The target is an FBD domain-containing protein from Prunus: MPPPLNNVCSLDLRIGNVVDELVPAMVSLFRGMPNLCNMLINTKPPLDDPKSNTSGFNTGYWKMQNLAFINQLKDVTIKLFDGSNGVELVRYMLECAQNLEKMLIICLPQNLDDNMRRLDESKKISRATVLFHESRDFLL

The starting binder is a nanobody, numbered sequentially along its chain: QVQLVESGGGLVRTGGSLRLSCAASGSTFDFALAKWYRQAPGLQREWIATIFSTGSTEYASSVEGRFTGSRENEETVYLYLNNLEPEDTAVYYCEVLDVNTSRTYWGQGTQVTVSS

Computed backbone of the complex, before any changes:
């Protein structure tokens, strides 16, 4: 088992989408990085994307993990695609990251209004500056 | 009102290099995201690069390996253009999402012309 990454502050996570199979691996990764403060979740689904479950995990699942990094987290950028796993992760961060300063949510133009609506209540809990940016560029 | 200023364009031969810069005019901003675009005459504007606040970058396939984006600080980003080809001739623009205002800003563009 590799040692904890106690001195890691920044993570650039490159994935296809937040699929159900990935969520437990993300939990394990974050558990190994208790001092993580800056995070980029950079998604790019494959063009030939098989049908994968993307809605199997809610904010409560994340809260139950009791992850230490949440108390140190300051800056997050995340690209959101279809499915709710990504939105539920953002909801968890907004509701639980007491030191969060910035949350940048990048999404497709057609998903912008729905994502803003889904996160409205969680945004009110957070003291962070929450930014929404629509972009088609990450499909390229 | 904050304005972004692109600079560093010009005329260069095929195979040449340029460094473009994008900086705020007159005041500071804290960028959450910076992007480079280009627009050749008669064509739609094309995304070419994103620079994230962490310093991470991503590129359109048409320029990957030849162009490099970077940031100097919270207020200035660069785009290094290497191995330029006539097809790279365009006006190059930066777009910045500023944390302080929650708004995106565009520069006026800088012309790059690549001769044979």
């Amino acid at each position: 088992m590799p040692p904890p990454l106690n001195n890691v502050c920044s993570l650039d996570l490159r994935i296809g989408n937040v699929v159900d199979e990935l969520v437990p691996a993300m939990v394990s990764l974050f558990r190994g990085m208790p001092n993580l403060c800056n995070m980029l979740i950079n998604t790019k689904p494959p063009l030939d994307d098989p049908k994968s479950n993307t809605s199997g995990f809610n904010t409560g699942y994340w809260k139950m993990q009791n992850l230490a990094f949440i108390n140190q987290l300051k800056d997050v950028t995340i690209k959101l695609f279809d499915g709710s796993n990504g939105v539920e992760l953002v909801r968890y961060m907004l509701e639980c990251a007491q030191n969060l300063e910035k949350m940048l949510i990048i999404c497709l133009p057609q998903n912008l209004d729905d994502n803003m609506r889904r996160l409205d209540e969680s945004k009110k809990i957070s003291r962070a500056t929450v930014l929404f940016h629509e972009s088609r560029d990450f499909l390229l | 009102q904050v304005q972004l200023v692109e600079s560093g364009g010009g005329l260069v031969r095929t195979g040449g290099s340029l460094r473009l810069s994008c900086a705020a005019s007159g005041s500071t901003f804290d960028f959450a995201l910076a992007k480079w675009y280009r627009q050749a005459p008669g064509l739609q504007r094309e995304w070419i690069a994103t620079i994230f606040s962490t310093g991470s970058t991503e590129y359109a396939s048409s320029v990957e390996g030849r162009f490099t984006g970077s940031r100097e600080n919270e207020e200035t980003v660069y785009l290094y253009l290497n191995n330029l080809e006539p097809e790279d001739t365009a006006v190059y623009y930066c777009e910045v999402l500023d944390v302080n205002t929650s708004r995106t800003y565009w520069g006026q563009g800088t012309q790059v012309t690549v001769s044979s």

All structures and binding effects here are computed predictions, not laboratory measurements.

The first mutant is F52Y+S53Y+T104S. In the starting binder, Phe52 rests on the target's Leu40 and Thr77, Ser53 hydrogen-bonds to its Lys102, and Thr104 grazes its His133. Predicted affinity decreases, so the starting design remains the parent. Tyr52 adds a hydrogen bond to target Lys79, while Tyr53 lies against Asp75 and Lys102 without serine's bond. The binder's Leu33 and Leu97 lose some packing, suggesting that the larger side chains shift the fit.

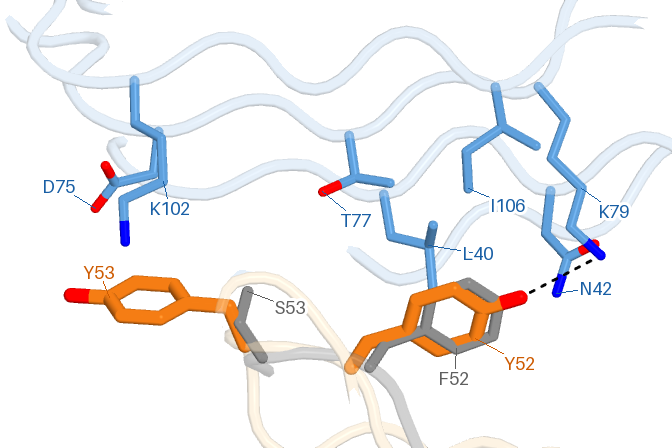
F52Y+S53Y near target Leu40, Asp75, Lys79 and Lys102, with old side chains gray, new ones orange and target residues blue. Throughout, dashed lines are the polar contacts of just the one model drawn; only those that persist from model to model count as bonds in the text.

L33V+E58H changes a CDR1 leucine that touches target Leu104, Ile106 and His133, and a CDR2 glutamate paired with target Lys79. It produces weaker predicted binding. Val33 reaches only Leu104, and His58 trades the salt bridge for contacts with target Asp12 and Arg14. Losing the negative charge is a plausible cause, though neither swap is tested alone.

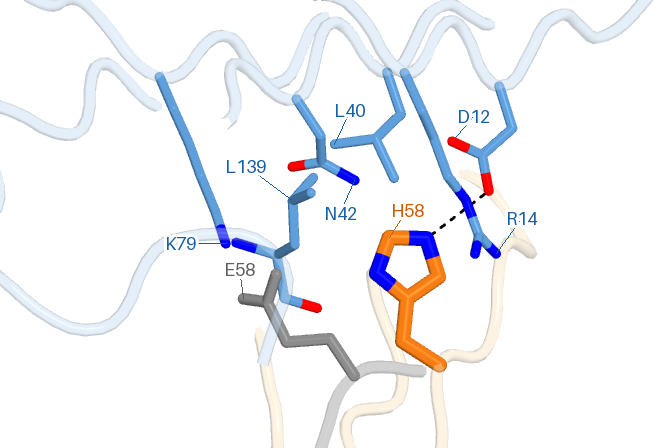
E58H beside target Asp12, Arg14 and Lys79.

L33I+F52L alters the same leucine, along with the phenylalanine over target Leu40 and Thr77. The prediction is that it may make the binder less potent than the parent. Ile33 keeps only target His133, Leu52 keeps only Leu40, and binder Lys35 loses its salt bridge to target Asp137. Both replacements are hydrophobic, so shape probably matters too.

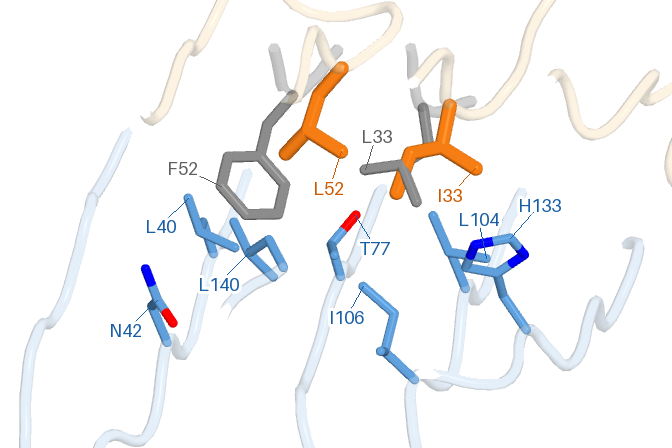
L33I+F52L with target Leu40, Thr77, Leu104 and His133.

A32D+L33T replaces Ala32, which skims target Lys102, Leu104 and Leu131, and its neighbor on the Leu104 patch. This mutant is predicted to be a far weaker binder, with no dependable placement on the target. There are no new contacts to read, but putting charged and polar groups against leucines is likely to be costly.

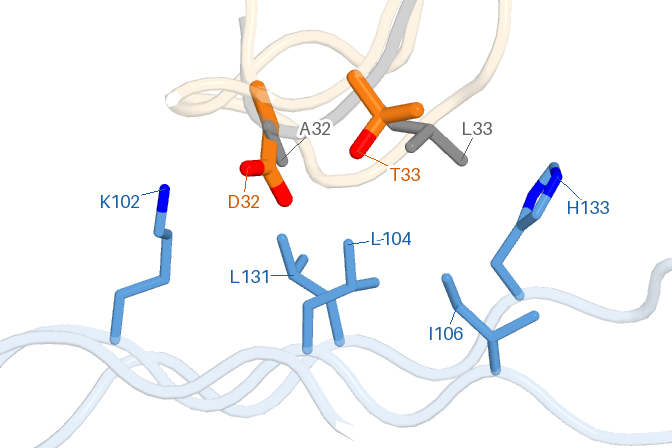
A32D+L33T laid onto the parent's pose, near target Lys102, Leu104 and His133.

In F31L+S102I, both original residues are marginal contacts: Phe31 brushes target Lys102, and Ser102 brushes target Thr129 and Leu131. Computed affinity falls sharply, and no reliable complex emerges. Such light contacts don't explain the loss, although Phe31 might help shape CDR1.

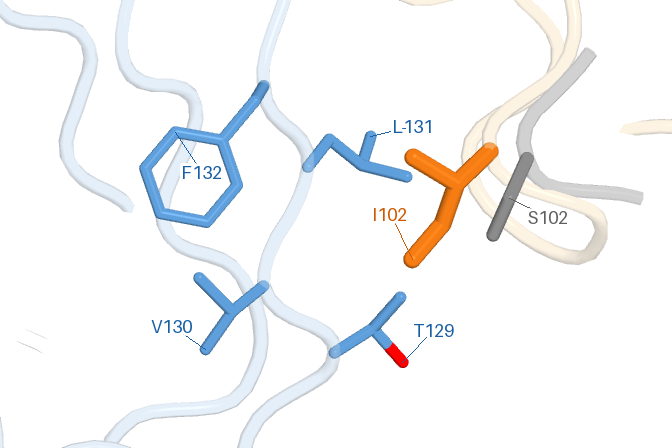
S102I overlaid on the parent's pose, beside target Thr129 and Leu131.

L33S+S102V changes the leucine on target Leu104, Ile106 and His133, plus that lightly engaged CDR3 serine. The result is much weaker predicted binding, again without a trustworthy pose. As with threonine, a small polar residue at position 33 probably covers the hydrophobic patch poorly, but Val102 may share the blame.

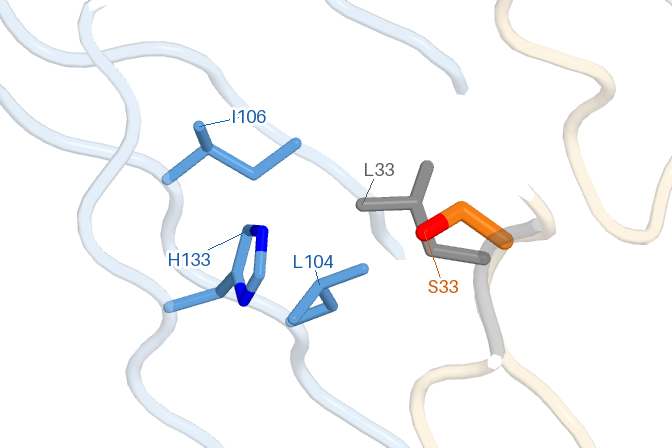
L33S placed on the parent's pose, facing target Leu104, Ile106 and His133.

D98I+V99W lies in CDR3, where Asp98 has no lasting target contact and Val99 touches target Thr129. It is expected to make the binder more potent, and this mutant becomes the parent. Trp99 spreads across target Lys102, Met103, Leu104, Thr129 and Leu131, while Ile98 only grazes Leu131. Target Lys102 also exchanges a hydrogen bond with binder Ser53 for a salt bridge with binder Asp30. The broad indole ring, covering strand surface that valine cannot reach, is the likeliest contributor, though the swaps are not separated.

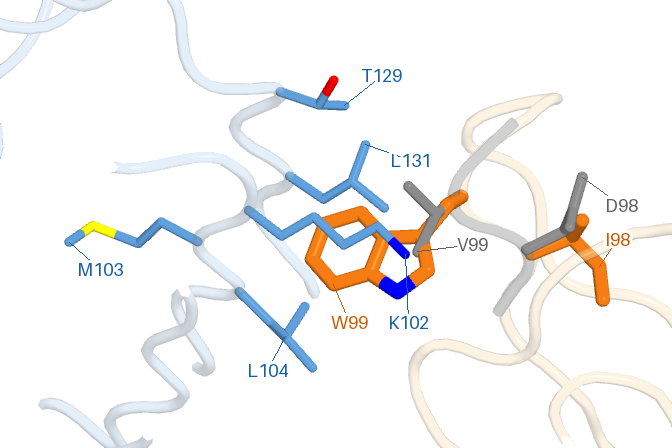
D98I+V99W with target Lys102, Met103, Leu104, Thr129 and Leu131.

Next comes F29V+K35H+S102E. Binder Phe29 makes no stable contact, Lys35 bonds to target Ser135 and Asp137, and Ser102 skims target Leu131. Built from the new parent, this is the stronger predicted binder, and all its swaps carry forward. His35 hydrogen-bonds to target His133 and leans on Arg136, which now forms a salt bridge with binder Glu95. Glu102 settles against target Leu131. Removing lysine's positive charge may help the arginine approach, although any of the swaps could contribute.

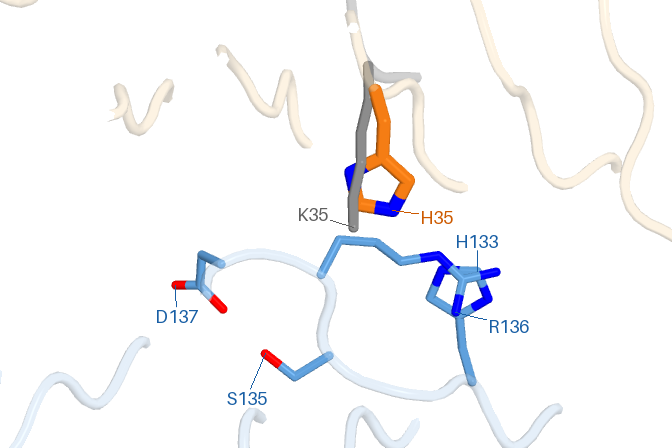
K35H among target His133, Ser135, Arg136 and Asp137.

L33V+E58D shortens two side chains. Leu33 still covers target Leu104, Ile106 and His133, while Glu58 bonds to target Asn42 and Lys79. Modelled affinity increases, making this the parent. Asp58 keeps those partners and adds a salt bridge to target Arg14, despite remaining near the like-charged Asp137. Val33 gives up Ile106. The same valine swap fared worse alongside His58 in an earlier parent, which suggests that a short acid at 58 suits this basic patch.

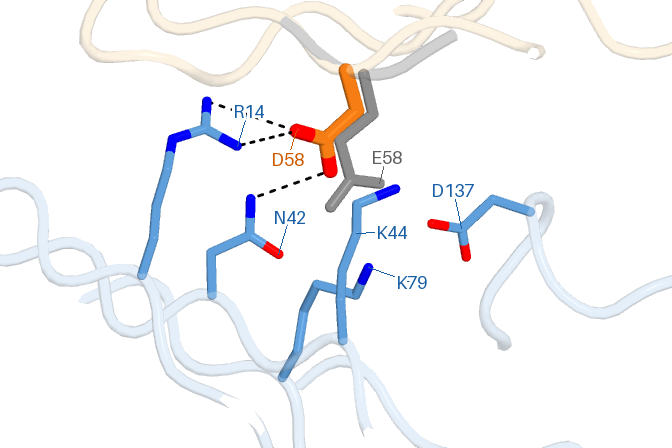
E58D with target Arg14, Asn42, Lys79 and Asp137.

V33I+I98L modifies the valine on target Leu104 and His133 and the isoleucine at the edge of target Leu131. Predicted binding is essentially unaltered, and the parent stays. Both new residues keep the same contacts, so these positions seem to tolerate modest aliphatic changes here.

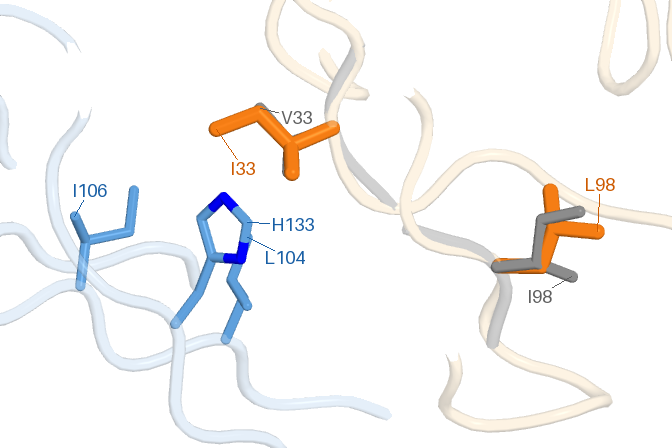
V33I+I98L, with target Leu104, Ile106 and His133.

D58W+E95I+T104V replaces the aspartate paired with target Arg14 and Lys79, the glutamate paired with target Arg136, and a threonine that brushes target His133 and Arg136. The modelling suggests a far less potent binder. Trp58 lies against target Leu40, Asn42, Lys79 and Phe138, Ile95 has no steady partner, and Val104 stays peripheral. The added packing apparently cannot make up for the lost salt bridges.

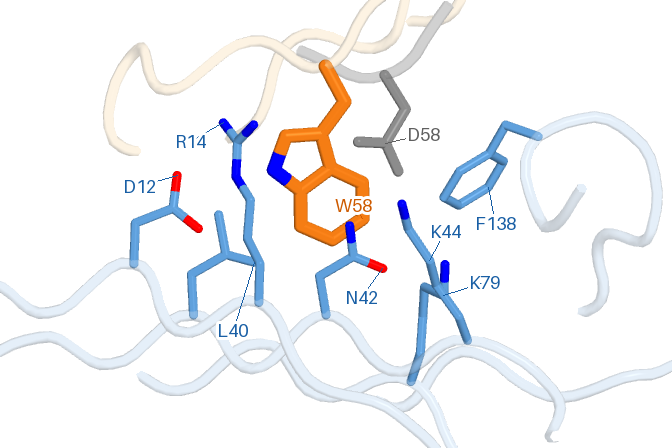
D58W amid target Arg14, Leu40, Asn42, Lys79 and Phe138.

F52L+T57L+T104E removes a ring that now spans target Leu40, Asn42, Thr77, Lys79 and Ile106. Binder Thr57 has a backbone hydrogen bond to target Arg14, and Thr104 sits loosely by target His133 and Arg136. This mutant is the weaker binder in the prediction. Glu104 bonds to both of those neighbors, but Leu52 reaches only Leu40, and Arg14 loses its bonds to binder positions 57 and 58. The CDR2 losses probably outweigh the CDR3 gain.

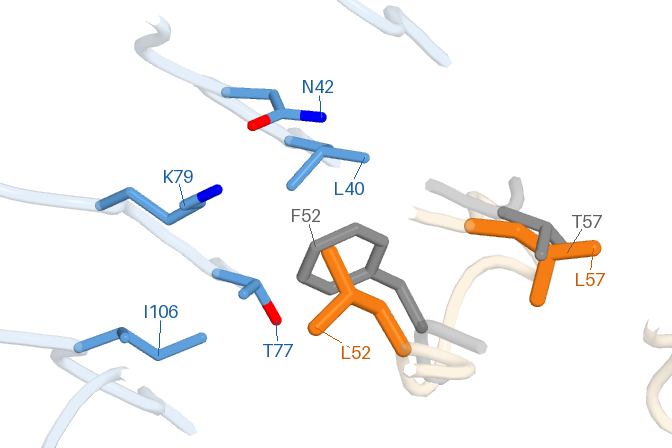
F52L+T57L, with target Leu40, Asn42, Thr77, Lys79 and Ile106.

D58T+E102R exchanges the acid held by target Arg14, Asn42 and Lys79, and the one resting on target Leu131. Predicted affinity drops steeply. Arg102 still touches Leu131, but Thr58 merely grazes Asn42, with no salt bridges. This again points to a need for negative charge at 58, though the charge reversal at 102 may also hurt.

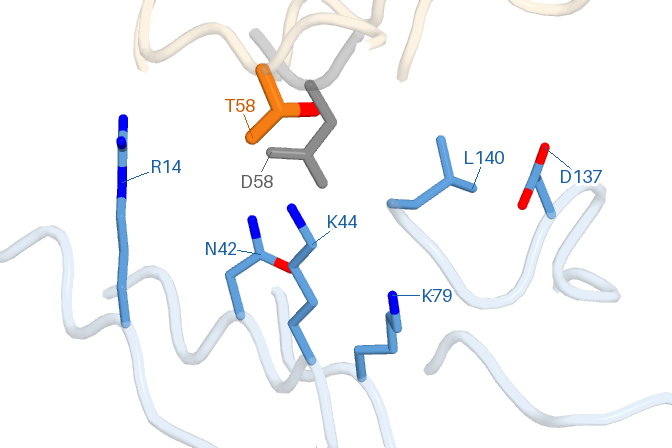
D58T near target Arg14, Asn42 and Lys79.

A32M+S56I enlarges an alanine just touching target Leu104 and a serine hydrogen-bonded to target Asp12 and Arg14. It yields far weaker computed binding, and the binder's placement becomes uncertain. Isoleucine cannot reproduce the hydroxyl's bonds, and methionine may crowd position 32, so either could be responsible.

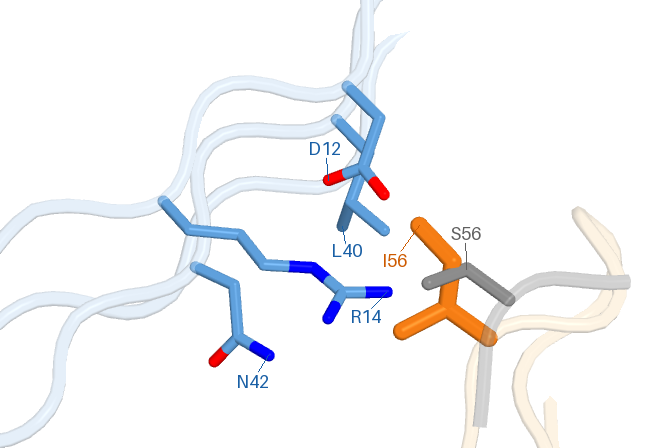
S56I beside target Asp12 and Arg14.

S53M+T57I changes a serine that now skims target Thr77 and the threonine whose backbone bonds to target Arg14. The binder is expected to remain about equally potent, so the parent is kept. Met53 picks up target Asp75 without evident benefit. Ile57 preserves the Arg14 bond, presumably because a backbone interaction does not require threonine's side chain.

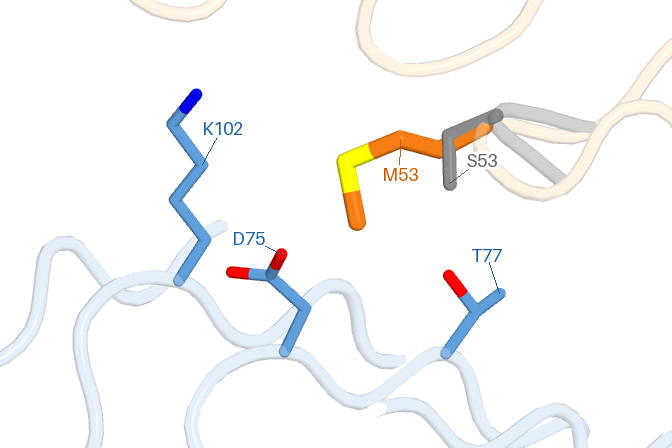
S53M near target Asp75, Thr77 and Lys102.

The best design carries F29V+L33V+K35H+E58D+D98I+V99W+S102E and is predicted to bind far better than the start, with a confidently modelled interface: QVQLVESGGGLVRTGGSLRLSCAASGSTVDFAVAHWYRQAPGLQREWIATIFSTGSTDYASSVEGRFTGSRENEETVYLYLNNLEPEDTAVYYCEVLIWNTERTYWGQGTQVTVSS

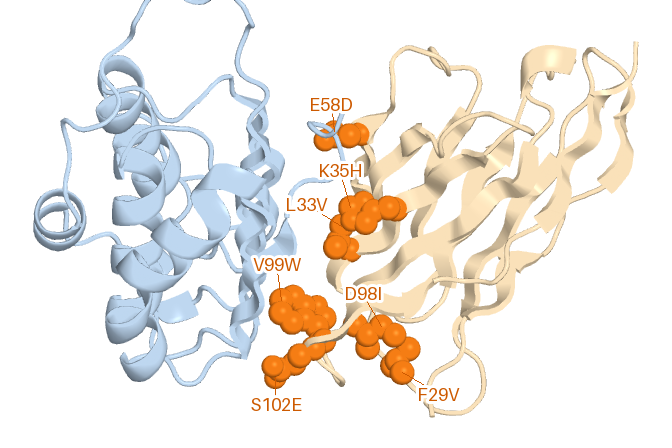
The final complex, with the target pale blue, the binder pale orange and the changed side chains as orange spheres.

The predictions favor a binder that covers this target's exposed strands with hydrophobic side chains. That means phenylalanine at 52 over target Leu40 and Thr77, an aliphatic residue such as valine at 33 against target Leu104 and His133, leucine at 97 on target Leu131, and tryptophan at 99 stretching from target Lys102 across to Thr129.

Around that core, they favor matched polar partners. The binder's Asp58 pairs with target Arg14 and Lys79, its Ser56 with Asp12 and Arg14, its Asp30 with Lys102, and its His35 with His133, while its Tyr37 and Glu95 hold Arg136. Binder positions 53, 57 and 98 accept some substitutions.

Because the swaps always come in groups, the warnings are inferences. The predictions disfavor polar residues at 33, larger or charged ones at 32, leucine in place of the ring at 52, and isoleucine at 56. Every mutant that gives up the acid at 58 also fares worse, even when it gains packing in return.